Reshaping an antibody Fv against BolA

The starting design was an antibody Fv modelled against one face of the cell division protein BolA from a Gammaproteobacteria bacterium.

Target: MSPSDIEDLLTSELTGCKIKIEGGDGKFNLSIIGDVFEGLNAVKRQKMIYKILNAQIQSGAIHAVTMQLQTVAESGA

Starting Fv: VH: EVQLVESGGGLVQPGGSLRLSCAASGFTLSSSHMHWVRQAPGKGLEWVARIIPFQGSTRYADSVKGRFTISADTSKNTAYLQMNSLRAEDTAVYYCARADNRGIGSRYILGYWGQGTLVTVSS VL: DIQMTQSPSSLSASVGDRVTITCRASQDISRLGRNRLAWYQQKPGKAPKLLIYWASTLESGVPSRFSGSGSGTDFTLTISSLQPEDFATYYCQQTYSLPLTFGQGTKVEIK

The predicted pose of the binder on its target:
């Protein structure tokens, strides 16, 4: 599974987000900026992303994911 | 009112090139995901390409990968499809379509379509 | 890639009939509680027009005689009382992943 495959999955589900994916070989670093995270704490934000990626994590296509999940305001707009 | 107007279709020989335009009005291109979908005469619909202008992200169907390039000029509110190395099987009406924001999971829903432009590849 | 199979390929019906078109996906196309399926109507010489998205959500301006149902892999478009303006070809499309894929279409002819 490539970074572009993860980007496509995330952009299909998330609206108004700027998404950067790095990595390969099942290990990925996600940077996502978007106001879909407004009002959510860090745990809830991570759960949102894990729900989108659930099938890929269960299949083993994704082994490790690190995440930076910010609103537009938090990113320094 | 949202409108999409395709242009640039025509008759071209195999191996030739064409550039299609999709002029958008009633919304800003940078706020949408834009797709090209084609339909061969008497046939069904085939997805061709997508661009997310804000991110600069592009994706292609395998049948056109390496030959077609989708792009956007947000200052002109226009998307483009550059078609190179054209083949007889590329003969189709080409539609541009907009996937507008409808909430989570909406970016593959094609809510707005242009009228289409015909591309005929014939020797 | 996700294959979309429609049935029937064509049908003829009278004004006032209930028409049912089915669409089957080669895998489950649900995510986050939403079935990722759209239905389009296309009249001869015209672009496709969105009728239904997320399997059952009616697009604004589409007559209420159109409805969608189903989940997972099996979906249905229903026209409760066929009208003369419903003569068209209907396509399902999975909105789950790229490449976007469509059913082969169902041509509805009015007797």
């Amino acid at each position: 599974m490539s970074p572009s495959d993860i980007e496509d999955l995330l952009t299909s589900e998330l609206t108004g987000c700027k998404i950067k994916i790095e990595g390969g070989d099942g290990k990925f670093n996600l940077s996502i900026i978007g106001d879909v995270f407004e009002g959510l704490n860090a745990v809830k934000r991570q759960k949102m992303i894990y729900k989108i990626l659930n099938a890929q994590i269960q299949s083993g296509a994704i082994h490790a994911v690190t995440m930076q999940l910010q609103t537009v305001a938090e990113s320094g707009a | 009112e949202v409108q999409l107007v395709e242009s640039g279709g025509g008759l071209v020989q195999p191996g030739g090139s064409l550039r299609l335009s999709c002029a958008a009005s009633g919304f800003t291109l940078s706020s949408s995901h834009m797709h090209w979908v084609r339909q061969a005469p008497g046939k069904g619909l085939e997805w061709v390409a997508r661009i997310i202008p804000f991110q600069g992200s592009t994706r292609y169907a395998d049948s056109v990968k390496g030959r077609f390039t989708i792009s956007a000029d947000t200052s002109k509110n226009t998307a483009y499809l550059q078609m190179n190395s054209l083949r007889a099987e590329d003969t189709a009406v080409y539609y541009c379509a907009r996937a507008d924001n409808r909430g989570i999971g909406s970016r593959y829903i094609l809510g707005y379509w242009g009228q289409g432009t015909l591309v005929t590849v014939s020797s | 890639d996700i294959q979309m199979t429609q049935s029937p390929s064509s049908l003829s019906a009278s004004v006032g009939d209930r028409v049912t078109i089915t669409c089957r996906a080669s895998q489950d196309i649900s995510r986050l509680g939403r079935n990722r399926l759209a239905w389009y109507q296309q009249k001869p010489g015209k672009a496709p027009k969105l009728l239904i998205y997320w399997a059952s959500t009616l697009e604004s301006g589409v007559p209420s005689r159109f409805s969608g149902s189903g989940s997972g892999t099996d979906f249905t478009l229903t026209i409760s009382s066929l009208q003369p303006e419903d003569f068209a070809t209907y396509y399902c499309q999975q909105t789950y992943s790229l490449p976007l894929t469509f059913g082969q279409g169902t041509k509805v002819e009015i007797k």

Numbering runs sequentially along each chain, not by an antibody scheme. The Fv straddled the target's first helix and the loop and strand beyond it. Heavy-chain R50, S57 and R59 met target E7 and D8, while light-chain R31 and R36 formed salt bridges to target E13. Between them, CDR-H3 lay along target S12, E13 and T15. All structures and effects here were computed, not measured. Each step mutated the best design so far, the template.

1. Light-chain L32F with Y96M was, by prediction, a large loss for binding. L32 had rested against target K51 and Y96 had grazed target S12. The variant could not be placed reliably, so whether the bulkier ring was responsible remained unknown.

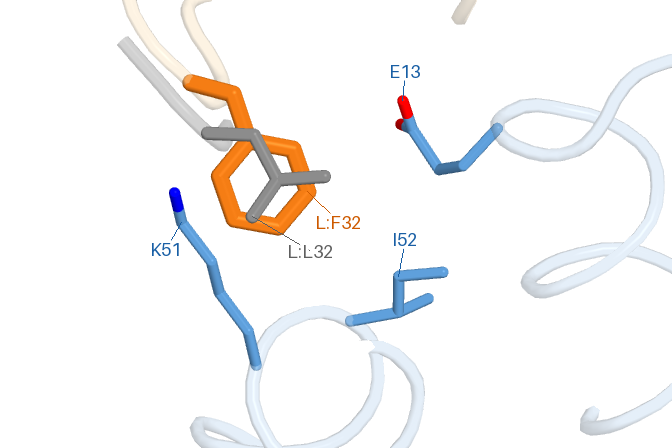
Light-chain L32F near target E13, K51 and I52, with the old side chain gray, the new one orange and target residues blue. Here and below, any dashes link polar atoms that lie close in one sampled model; the text follows the consensus of the predictions, so the two can differ.

2. Incorporating heavy-chain R107H and light-chain R31L sharply reduced predicted affinity. R107 had only brushed the target, but R31 had lain against target L9 and paired with E13. No dependable pose emerged; leucine's inability to form that salt bridge was a plausible cause.

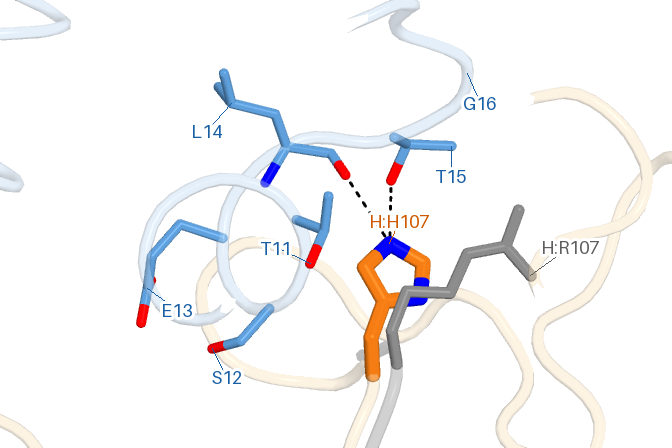
Heavy-chain R107H beside target residues T11 through G16.

3. Heavy-chain I104V with light-chain R31Y, Y96H and L98V gave a much weaker predicted binder, again of uncertain placement. I104 and R31 had both touched target E13, whereas Y96 and L98 were peripheral. Tyrosine, like leucine, offered that glutamate no positive charge, though the four effects could not be separated.

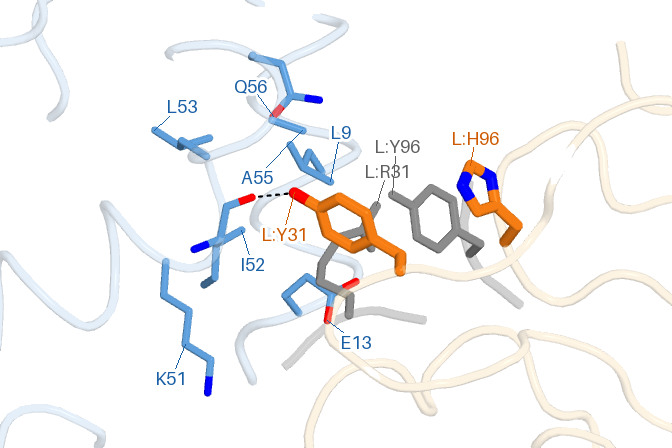
Light-chain R31Y and Y96H, with target residues including L9, E13, K51 and I52.

4. With heavy-chain S57K, N101S and R107H plus light-chain R31K, computed recognition continued about unaltered. The pose shifted. K31 kept the salt bridge to target E13, suggesting that charge mattered more than arginine itself. K57 paired with target D8 and H107 hydrogen-bonded to the S12 backbone, but S101 loosened its hold on T15 and heavy-chain R59 lost target E7. The starting design remained the template.

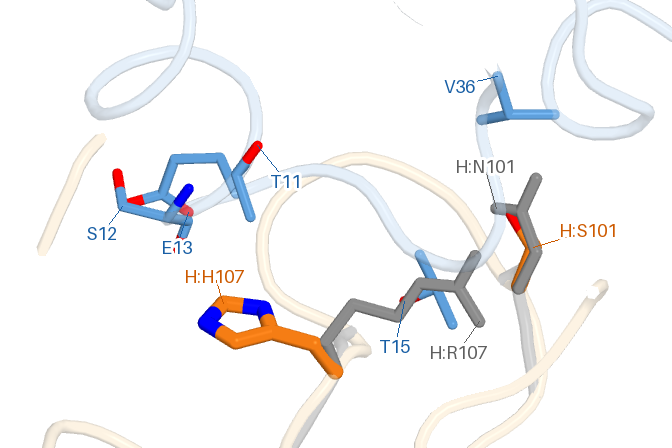
Heavy-chain R107H and N101S near target S12, E13 and T15, with the old binder laid onto the new pose.

5. The predicted effect of heavy-chain I52N and G105Y was far weaker binding, with no trustworthy complex. The isoleucine had covered target T11, and G105 had made a backbone-to-backbone hydrogen bond with target E13. So close an approach may have left no room for tyrosine, and asparagine also gave up nonpolar surface.

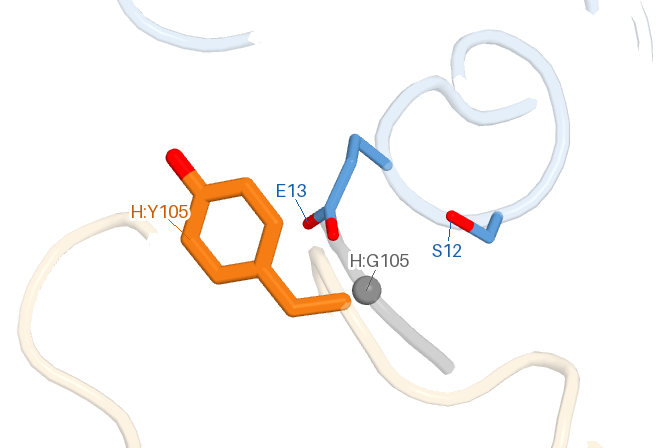
Heavy-chain G105Y beside target S12 and E13.

6. Heavy-chain F54L with Q55M helped modelled binding. L54 made less contact with target K18 than the phenylalanine had, but M55 settled against target E7, T11, K18 and I19, where glutamine had made only glancing contact. A more hydrophobic side chain seemed to suit this patch between helix and strand. Both mutations entered the template.

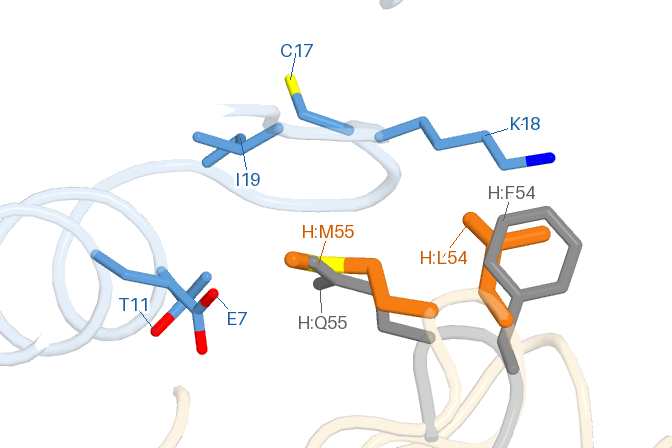
Heavy-chain Q55M and F54L against target E7, T11, C17, K18 and I19.

7. Heavy-chain L54G and R59K with light-chain R36Q and L98N amounted to a large predicted loss, and the pose became uncertain. L54 and L98 had contributed little contact. R59, however, had engaged target S4, E7 and D8, a network lysine might not reproduce, and glutamine could not replace the R36 salt bridge to target E13.

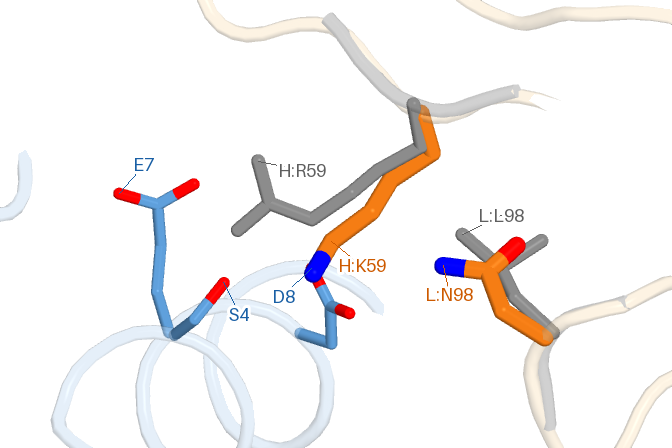
Heavy-chain R59K and light-chain L98N near target S4, E7 and D8, with the variant laid onto the earlier pose.

8. Introducing heavy-chain S57D, R59M and N101L with light-chain R36K cut expected affinity steeply and left no credible pose. S57 had hydrogen-bonded to target E7, N101 had touched T15 and R36 had paired with E13. Adding an acid and removing the R59 charge beside target E7 and D8 probably made that region repulsive.

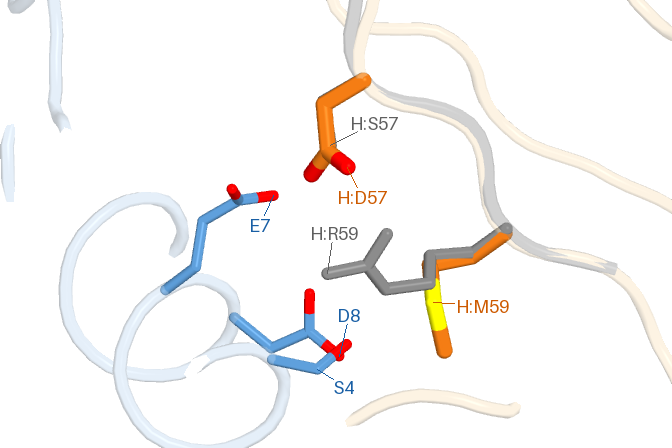
Heavy-chain R59M and S57D near target S4, E7 and D8, with the variant laid onto the earlier pose.

9. Versus the template, heavy-chain S57K alone was predicted to be much the weaker binder. The serine's hydrogen bond to target E7 was given up, and the variant found no convincing placement. Lysine beside an acidic patch looked reasonable, and the contacts did not explain the result.

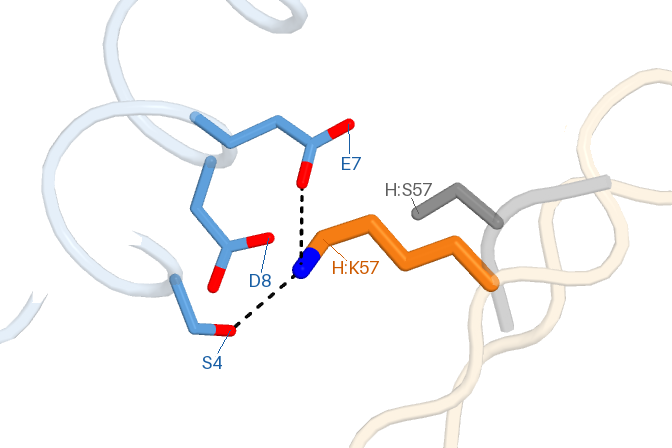
Heavy-chain S57K near target S4, E7 and D8.

10. With heavy-chain S32Y, M55Y and R107P, predicted recognition improved greatly. Y55 retained contact with target K18 and I19 and added a hydrogen bond to E7, apparently serving both the nonpolar and polar sides of its site. P107 extended the arginine's contact with target S12 to E13 and L14, perhaps also stiffening CDR-H3. Y32 just reached target T15, while heavy-chain R50 lost its salt bridge to D8. All three mutations were carried forward.

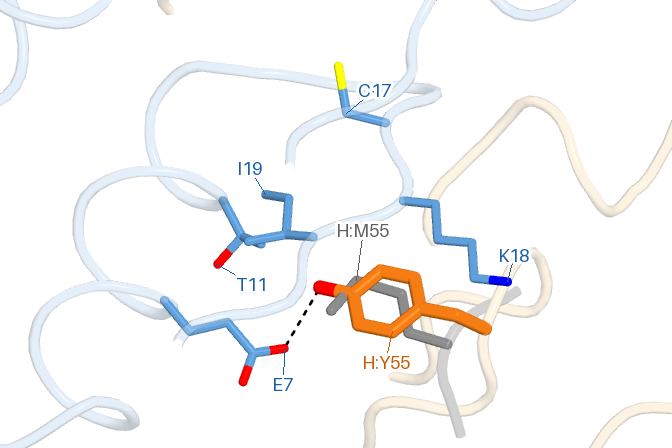
Heavy-chain M55Y among target E7, T11, C17, K18 and I19.

11. Heavy-chain Y55K, N101D and Y108N with light-chain R36T made computed binding far weaker, without a reliable pose. The set removed the Y55 ring from target K18 and I19, the Y108 ring from S12 and the R36 charge from E13, and put an acid beside T15. Any of these could have contributed.

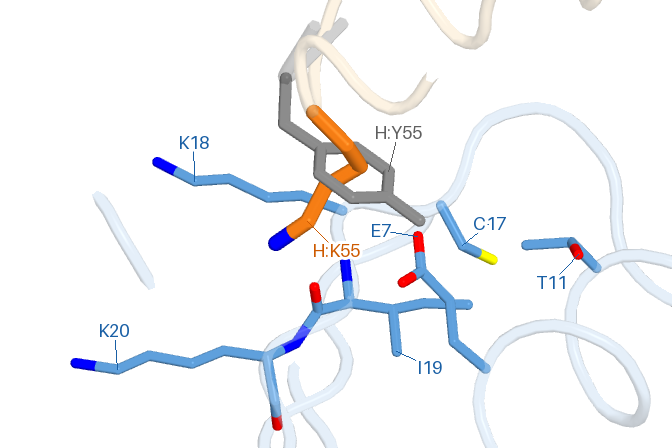
Heavy-chain Y55K near target E7, K18 and I19, with the variant laid onto the earlier pose.

12. Heavy-chain H33S and I52H with light-chain R31N badly hurt predicted binding, leaving the arrangement unresolved. H33 had touched target T11 and T15 and hydrogen-bonded to the L14 backbone, which serine was probably too short to do. The isoleucine over target T11 and the R31 charge at E13 also went.

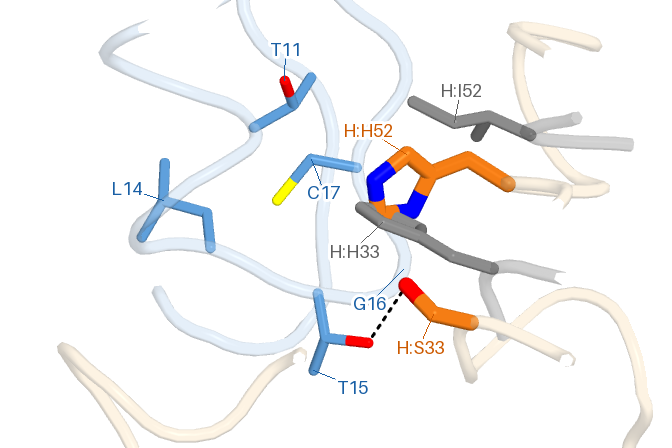
Heavy-chain H33S and I52H beside target T11 and L14 through C17.

13. Heavy-chain S57K, alone on the current template, was a predicted gain. A salt bridge to target E7 replaced the serine's hydrogen bond. Heavy-chain S31 also gained a hydrogen bond to target D35, and Y32 closed onto T15. This was the very mutation of step 9, so the changes of step 10 presumably provided a setting in which lysine could be used. It joined the template.

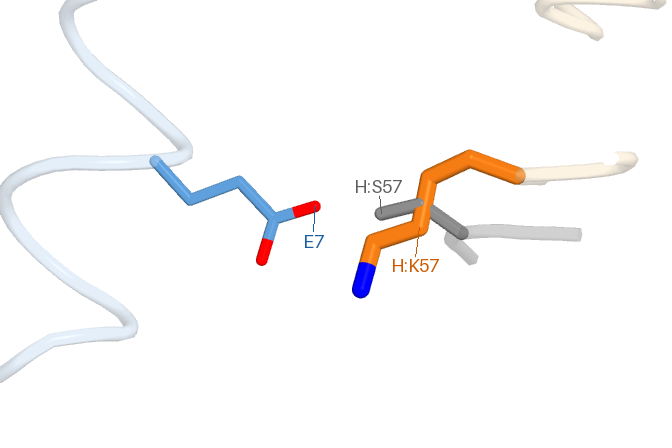
Heavy-chain S57K beside target E7.

14. Incorporating heavy-chain A99G, D100L and G111A with light-chain R36K boosted modelled affinity. K36 preserved the salt bridge to target E13. None of the three new heavy-chain residues touched the target consistently, but N101 took over the hydrogen bond to target T15 from D100, and R102 gained a salt bridge to D35. Indirect reshaping of CDR-H3 seemed likely. All four were kept.

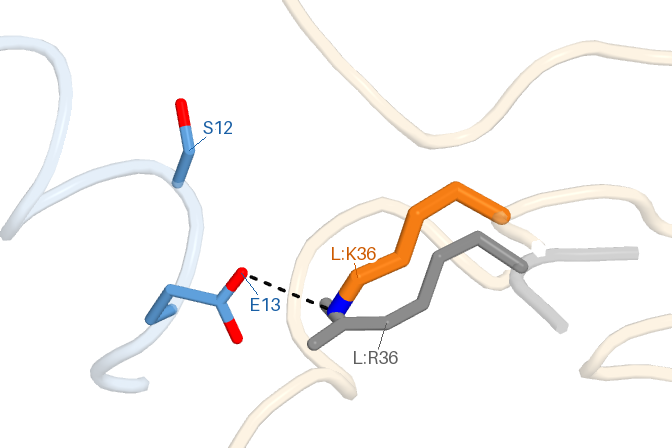
Light-chain R36K near target S12 and E13.

15. Heavy-chain R50S and Y55Q with light-chain L32R and S97F gave a weaker predicted binder. Positions 50 and 97 lost only marginal contacts, and R32 even added a salt bridge to target E13. Q55 still hydrogen-bonded to target E7 but covered less of C17 and I19, while heavy-chain L54 lost target C17 and R59 lost D8. The new polar contacts apparently did not compensate.

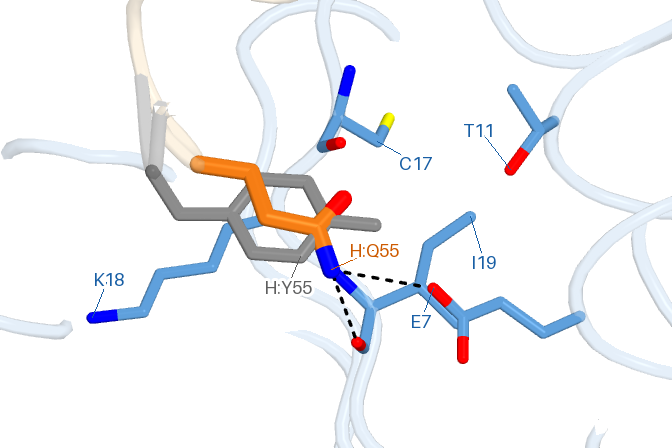
Heavy-chain Y55Q among target E7, T11, C17, K18 and I19.

16. With heavy-chain Y55Q, K57S and P107A, computed recognition deteriorated. Q55 no longer lay against target C17 and K18, S57 reduced the E7 salt bridge to a hydrogen bond, and A107 fell away from S12 and E13. All three thinned their contacts, so none could be singled out.

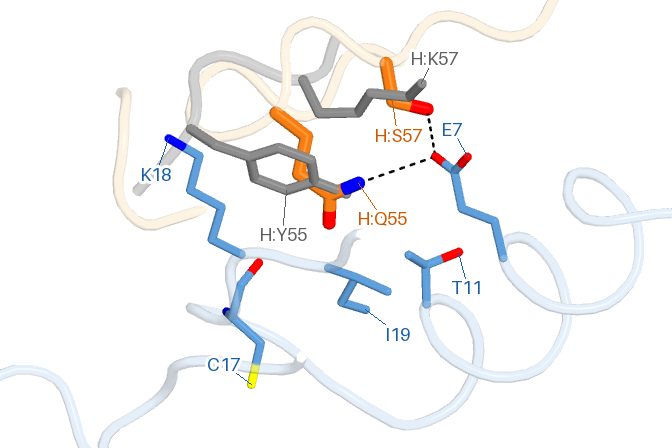
Heavy-chain Y55Q and K57S near target E7, C17, K18 and I19.

17. The predicted effect of heavy-chain K57D and G103S with light-chain Y96L and S97L was much weaker binding. D57 put a negative charge beside target E7 in place of a salt bridge, making repulsion the likeliest explanation. S103 gained a backbone hydrogen bond to target T15 and the light-chain leucines made little or no contact, while heavy-chain R102 lost its pairing with target E38.

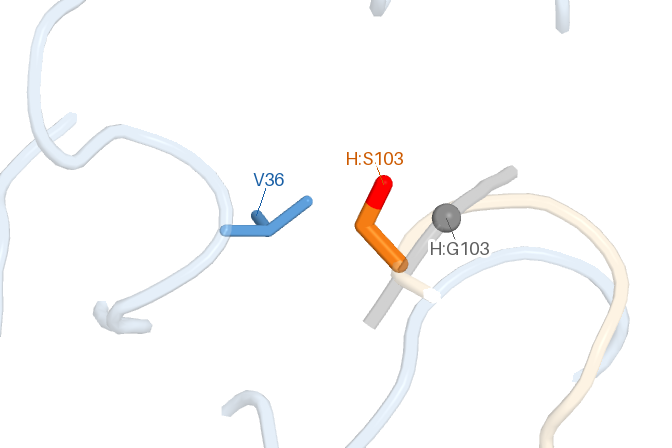
Heavy-chain G103S with target V36.

The best design came from step 14 and was predicted to bind far better than the start, with a confidently modelled interface. It carried heavy-chain S32Y, F54L, Q55Y, S57K, A99G, D100L, R107P and G111A, plus light-chain R36K.

Final Fv: VH: EVQLVESGGGLVQPGGSLRLSCAASGFTLSSYHMHWVRQAPGKGLEWVARIIPLYGKTRYADSVKGRFTISADTSKNTAYLQMNSLRAEDTAVYYCARGLNRGIGSPYILAYWGQGTLVTVSS VL: DIQMTQSPSSLSASVGDRVTITCRASQDISRLGRNKLAWYQQKPGKAPKLLIYWASTLESGVPSRFSGSGSGTDFTLTISSLQPEDFATYYCQQTYSLPLTFGQGTKVEIK

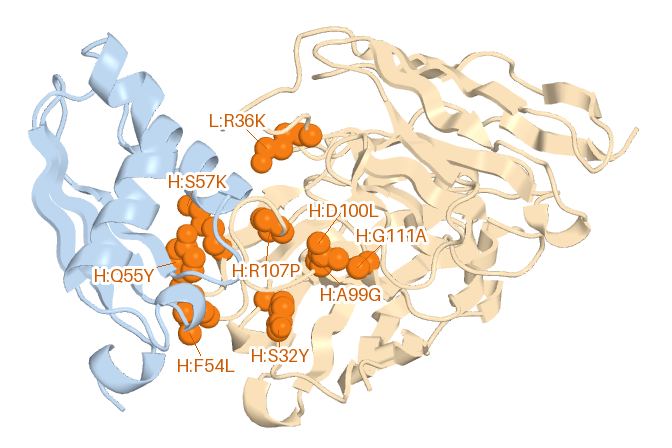
The final complex, with the target pale blue, the binder pale orange and side chains differing from the start as orange spheres.

Overall, the predictions favored positive charge at three acidic sites: heavy-chain K57 and R59 at target E7 and D8, light-chain R31 and K36 at E13, and heavy-chain R102 at D35 and E38. Lysine at heavy-chain 57 helped only in the right surroundings. Around target C17, K18 and I19, they favored heavy-chain L54 and Y55, the tyrosine also hydrogen-bonding to E7. Along target T11 to G16, the preferred heavy-chain arrangement was hydrophobic I52, hydrogen-bonding H33 and a close-fitting CDR-H3 with G105, P107 and Y108. Heavy-chain I104 and light-chain L32 supplied nonpolar contact with target I52.

The predictions argued against an acid at heavy-chain 57, uncharged residues at light-chain 31 or 36, glutamine or lysine in place of heavy-chain Y55, and bulk at heavy-chain 105. Those warnings came from combined mutations, so each remained an inference.